Engineer: The target is an XRE-family HTH domain transcriptional regulator from Proteiniclasticum, possibly just one domain of it: MSIGEKLKAARKQKRLTLKEVASVTNLSISYISDIEHGKSLPPIDTLTSLCKALDISMYSFFKEEEPMFLRETTLQGELTELLRDFPDWSPEDKEELIRYLKAKKVVREGES

The starting minibinder is: SSLDELGLESEAGYRRRRAYLAEGGLPSAEERAEYRRIAISYYVTIWQLEQMLAATSSPEDKEALELMIELAKELQADAAFLANAQ

Predicted complex (target, then binder):
Amino acid sequence: MSIGEKLKAARKQKRLTLKEVASVTNLSISYISDIEHGKSLPPIDTLTSLCKALDISMYSFFKEEEPMFLRETTLQGELTELLRDFPDWSPEDKEELIRYLKAKKVVREGES
Amino acid sequence: SSLDELGLESEAGYRRRRAYLAEGGLPSAEERAEYRRIAISYYVTIWQLEQMLAATSSPEDKEALELMIELAKELQADAAFLANAQ
Repeated sequence: MSIGEKLKAARKQKRLTLKEVASVTNLSISYISDIEHGKSLPPIDTLTSLCKALDISMYSFFKEEEPMFLRETTLQGELTELLRDFPDWSPEDKEELIRYLKAKKVVREGES
Repeated sequence: SSLDELGLESEAGYRRRRAYLAEGGLPSAEERAEYRRIAISYYVTIWQLEQMLAATSSPEDKEALELMIELAKELQADAAFLANAQ
């Protein structure tokens, strides 16, 4: 079952209208409808807001019955393995990563 | 650099994506499908990082994980926007 289908099923189960969900989430009715029908993929904060309004766990989309999200992303698999050792990284390597991420954040914020 | 190998977006890739948005050009159906896959994989990445954050007590690890989550959320939102561009 897709993300949109799960959201729609949860909304229907709670007998909520699109308008009621839109009011609570500050999203437009048309946008919620597009998400439910798979026409728009929401950013994660939007998905979190919808799940909160519908009283469902956002992480239900990543349960074992949907493991192909992990298998379809070779890059994500490599990142996951690299980060498993993160607690064992030297303090110097951790500090370098923190400096890099802070610098990247400043550049991205300066452009928005 | 070794940090580019962590799978974080390169500066060149970020600038190309921003230029694409600024020019008002629409991505092709094939490009939208790729951005959709990227955006979905970032859901998983963010979830995994949040599990690691919840499991750590180290202040250094917390700071690094919070910054990685913040960046991953920005990248996910950008990929989702491009996936939806029509």

Analyst: All structures and binding outcomes here are computed predictions, not measurements.

Engineer: How does the binder's L6D mutant fare against the target, compared with the starting design?

Analyst: About equally, by prediction. Leu6, in binder helix 1, has no steady target contact. Aspartate puts a negative charge near the target's Glu78, and binder Leu67 and Leu71 lose their packing against target Ile98 and Lys104, respectively, at no evident cost. The starting design remains the current lead.

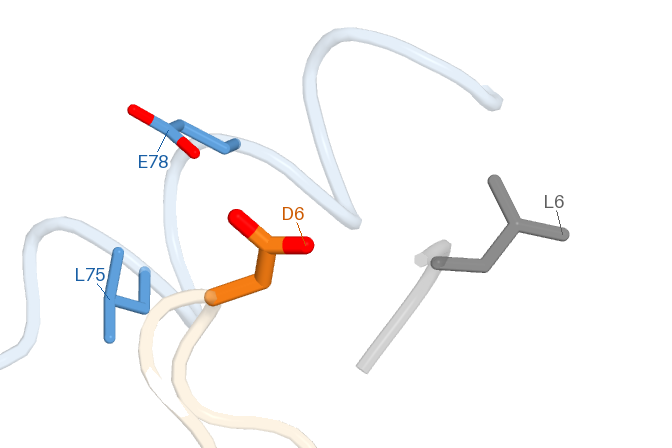
L6D near target Leu75 and Glu78, with the old binder laid onto the new pose, the old side chain gray, the new one orange and target residues blue. These views use one predicted model apiece and draw its polar contacts as dashes; the text follows the consensus of the predictions, so the two can differ.

Engineer: Is E11V expected to enhance or reduce affinity?

Analyst: It is expected to do neither. Glu11, in binder helix 2, has no lasting partner, and valine only grazes target Tyr100, Lys104 and Val107, probably too lightly to matter.

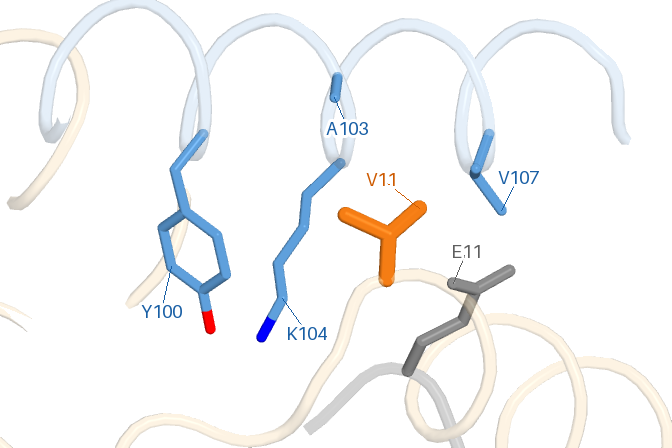
E11V overlaid beside target Tyr100, Ala103, Lys104 and Val107.

Engineer: Would R18K hurt how this binder sticks?

Analyst: No, no real effect is predicted. Unlike the arginine, lysine at this helix 2 position rests against target Glu111 and forms a salt bridge. Binder Thr45 meanwhile loses its hydrogen bond to target Gln76, which may offset any gain.

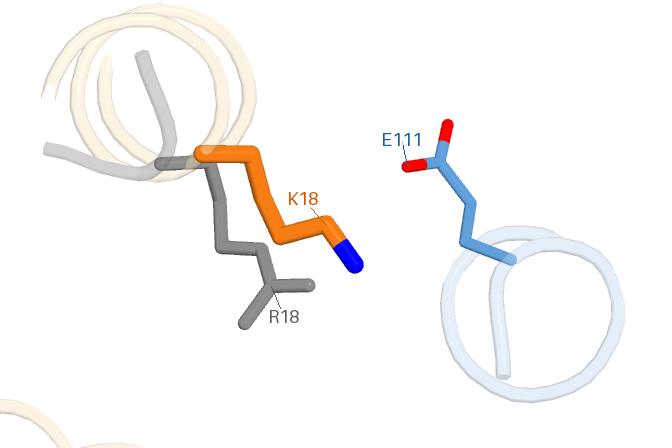
R18K beside target Glu111.

Engineer: Does the Y14N mutant bind less or more avidly than the current lead?

Analyst: About as avidly, in the model. Neither tyrosine nor asparagine at this helix 2 position keeps contact with the target.

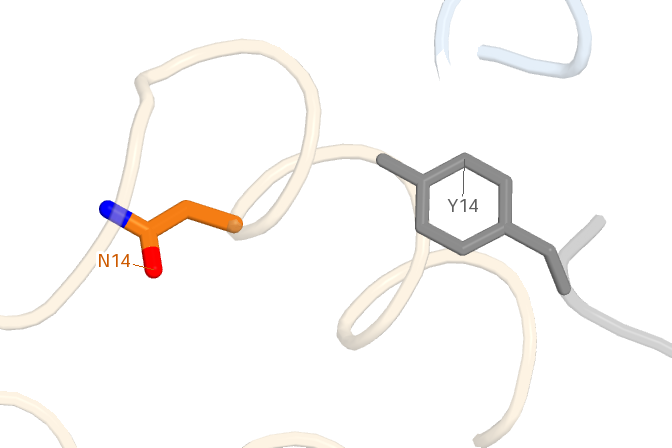
Y14N overlaid, with no target residue close enough to draw.

Engineer: Tighter or looser binding after K73E?

Analyst: Looser, by prediction. Lys73, in binder helix 4, lies against target Ile44 and forms a salt bridge with target Asp45. Glutamate keeps the packing but loses the bridge, which suggests that the positive charge is what counts here. Lys73 stays.

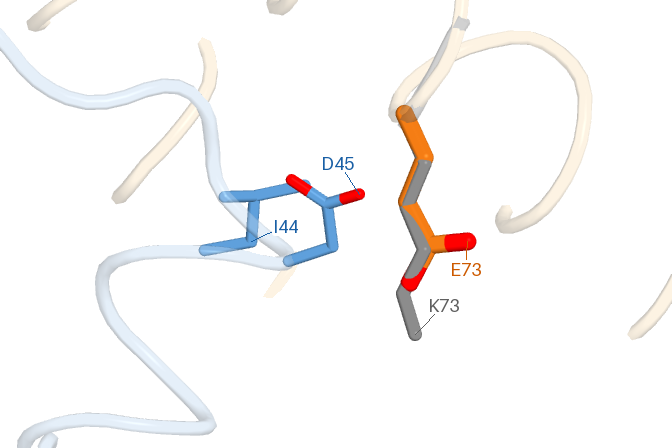
K73E beside target Ile44 and Asp45.

Engineer: How does Q48L compare with the current lead?

Analyst: It is predicted to fare about equally. Gln48, in binder helix 3, brushes target Leu70 and Thr80, while leucine settles against target Arg84. Binder Leu67 loses contact with target Ile98, so this may be an even trade.

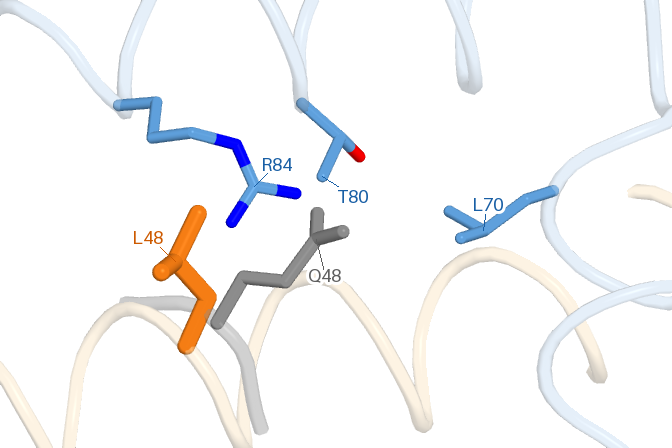
Q48L among target Leu70, Thr80 and Arg84.

Engineer: Should V44M raise or lower affinity?

Analyst: Neither is expected. Val44, in binder helix 3, sits against target Phe62, and the longer methionine does the same without gaining another partner.

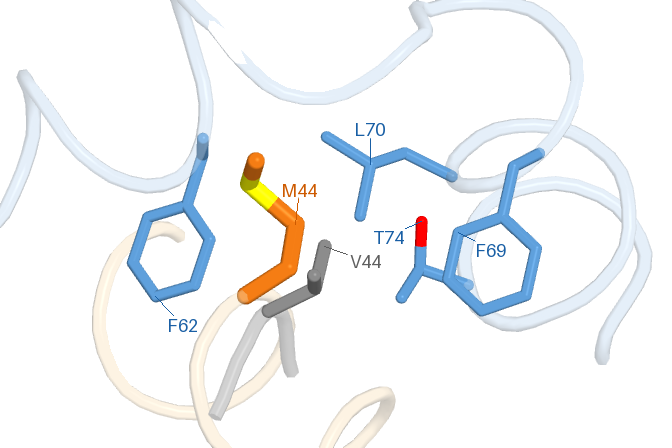
V44M with target Phe62, Phe69, Leu70 and Thr74.

Engineer: Would E60L hurt binding?

Analyst: No, it is actually predicted to help. Glu60, in binder helix 4, only skims target Glu95 and Ile98. Leucine nestles against both, plus target Pro91 and Lys94. It plausibly helps by covering their nonpolar parts and removing a negative charge near Glu95. Elsewhere, binder Thr45 gains contact with target Leu79, and binder Val44 loses target Phe62. This mutant becomes the current lead.

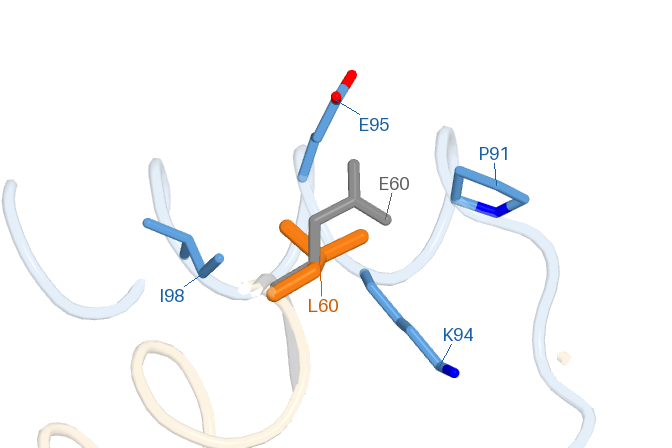
E60L with target Pro91, Lys94, Glu95 and Ile98.

Engineer: With Y20E added, does it bind less or more avidly?

Analyst: About as avidly, by prediction. Neither residue at this helix 2 position holds on to the target, though the pose shifts. Binder Glu11 gains salt bridges to target Lys104 and Arg108, while binder Asp78 loses its bridge to that arginine. Tyr20 stays.

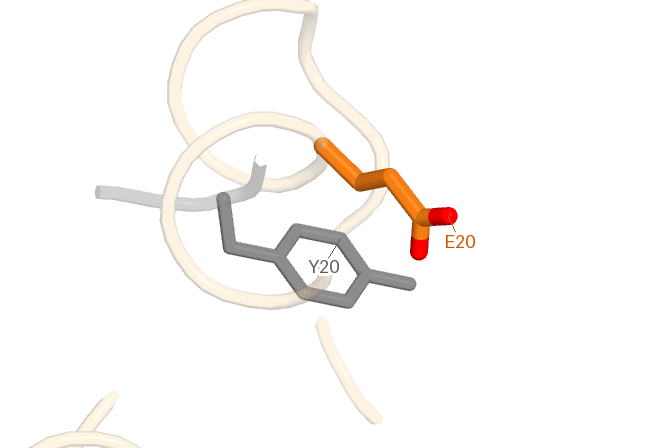
Y20E, with no target residue close enough to draw.

Engineer: Tighter or looser after Q76N in the binder?

Analyst: Tighter, in the model. Gln76, in binder helix 4, leans on target Pro43 and hydrogen-bonds to the backbone of target Ile44. Asparagine keeps that bond and moves its packing to Ile44 itself. The shorter amide may make the same bond with a snugger fit and less flexibility to give up. The current lead now carries E60L and Q76N.

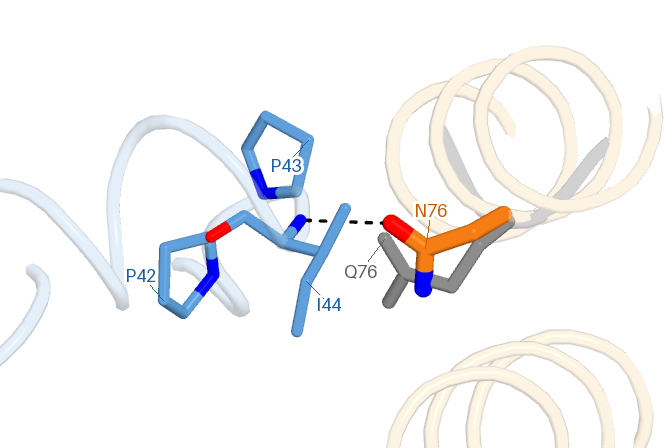
Q76N beside target Pro42, Pro43 and Ile44.

Engineer: How does T45I fare against that lead?

Analyst: About equally, as computed. Thr45, in binder helix 3, hydrogen-bonds to target Gln76, whereas isoleucine presses against target Leu79. The polar and nonpolar contacts seem to be of similar worth, and Thr45 stays.

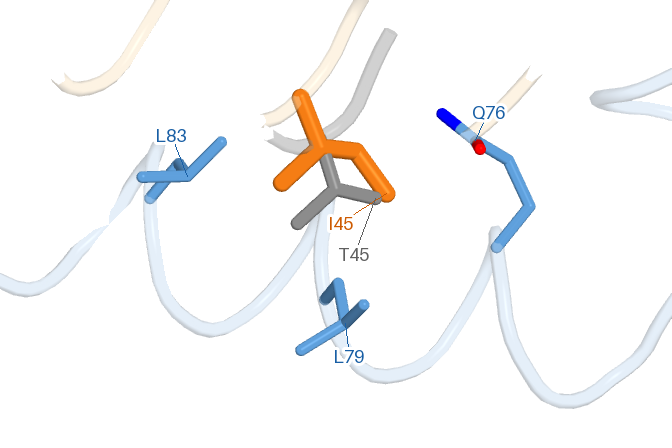
T45I with target Gln76, Leu79 and Leu83.

Engineer: Is the binder mutation L75E affinity-enhancing or affinity-reducing?

Analyst: It is expected to be neither. Leu75, in binder helix 4, hardly reaches target Arg108, while glutamate forms a salt bridge with it. Binder Glu11 and Arg15 also gain bridges, but binder Ser41 loses a hydrogen bond to target Gln76. Surface charge pairs compete with water and may add little. The mutation is not kept.

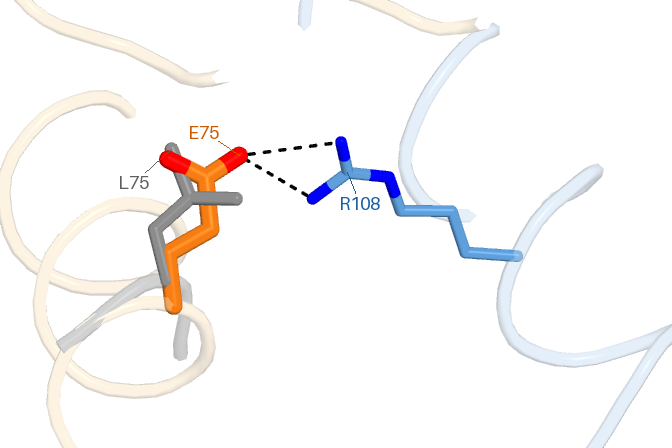
L75E beside target Arg108.

Engineer: Would E5M weaken the binder's hold?

Analyst: No, the prediction shows no real effect. Glu5, in binder helix 1, rests on target Leu82, and methionine makes only glancing contact with target Glu78, Leu79 and Leu82. Polar contacts come and go elsewhere, and the current lead stands.

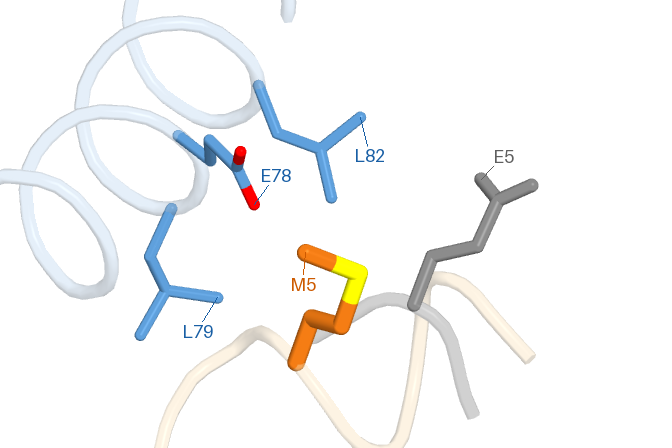
E5M overlaid near target Glu78, Leu79 and Leu82.

Engineer: Does the L71D mutant bind less or more avidly than the current lead?

Analyst: More avidly, by prediction. Leu71, in binder helix 4, lies against target Arg108. Aspartate fits against target Leu101 and Lys104 and forms salt bridges with both Lys104 and Arg108. This basic patch appears to prefer an acid here, even though binder Glu74 loses its own bridge to Arg108, and binder Leu3 and Leu60 lose contact with target Leu97 and Ile98, respectively. L71D joins E60L and Q76N in the current lead.

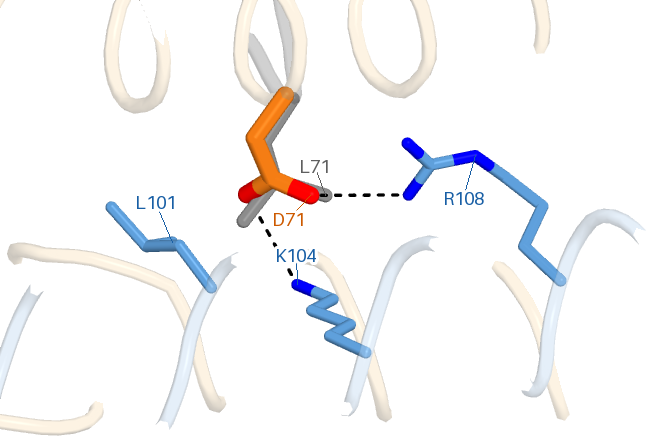
L71D with target Leu101, Lys104 and Arg108.

Engineer: Tighter or looser after L75E on this new lead?

Analyst: Neither, really, in the model. Binder Leu75 now just brushes target Lys104, and glutamate bridges to both Lys104 and Arg108. Binder Asp71 already pairs with them, but L75E makes no difference without it either, so redundancy is unlikely to be the whole explanation. Leu75 stays.

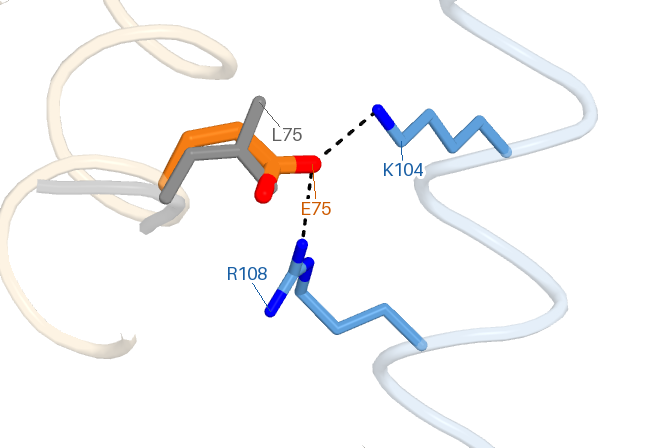
L75E beside target Lys104 and Arg108.

Engineer: How does E11F fare compared with the current lead?

Analyst: It is predicted to fare about equally. Neither glutamate nor phenylalanine at this helix 2 position makes steady target contact. As with valine, the side chain seems too peripheral to matter, and Glu11 stays.

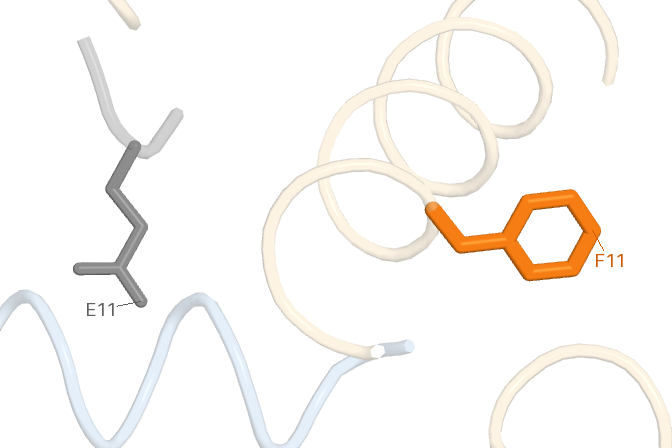
E11F overlaid, with no target residue close enough to draw.

Engineer: Which design is best overall?

Analyst: The one carrying E60L, L71D and Q76N, which is predicted to bind far better than the start, with a confidently modelled interface: SSLDELGLESEAGYRRRRAYLAEGGLPSAEERAEYRRIAISYYVTIWQLEQMLAATSSPLDKEALELMIEDAKELNADAAFLANAQ

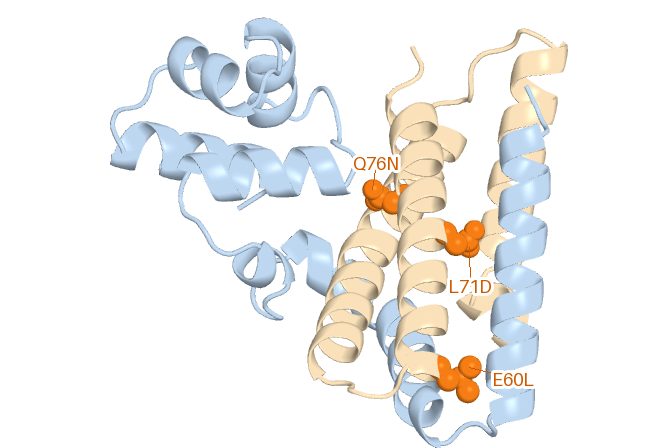
The whole final complex, with the target pale blue, the binder pale orange and the side chains changed by E60L, L71D and Q76N as orange spheres.

Engineer: What does this target want from a binder?

Analyst: The predictions favor an interface carried by binder helices 3 and 4, with two hydrophobic patches. In one, binder Ile40, Tyr43, Val44, Ile46 and Trp47 cover target Leu41, Ile44, Phe62 and Phe69. In the other, binder Met52, Ala64, Leu65, Leu67 and Met68 cover target Phe86, Leu97, Ile98 and Leu101. Beside it, leucine is favored over glutamate at binder position 60, against target Pro91 and Lys94.

Around those patches, they favor well-placed polar groups on the binder: an acid at 71 for target Lys104 and Arg108, a positive charge at 73 for target Asp45, and a short amide at 76 for the backbone of target Ile44. Binder Asp61, Glu63 and Glu70 also pair with target lysines, though no mutant tests them.

They argue against reversing the charge at binder position 73, and against counting on every new salt bridge, since those from positions 18 and 75 bring no predicted gain. Nor do the mutations tried in helices 1 and 2, or the nonpolar swaps at binder positions 44, 45 and 48.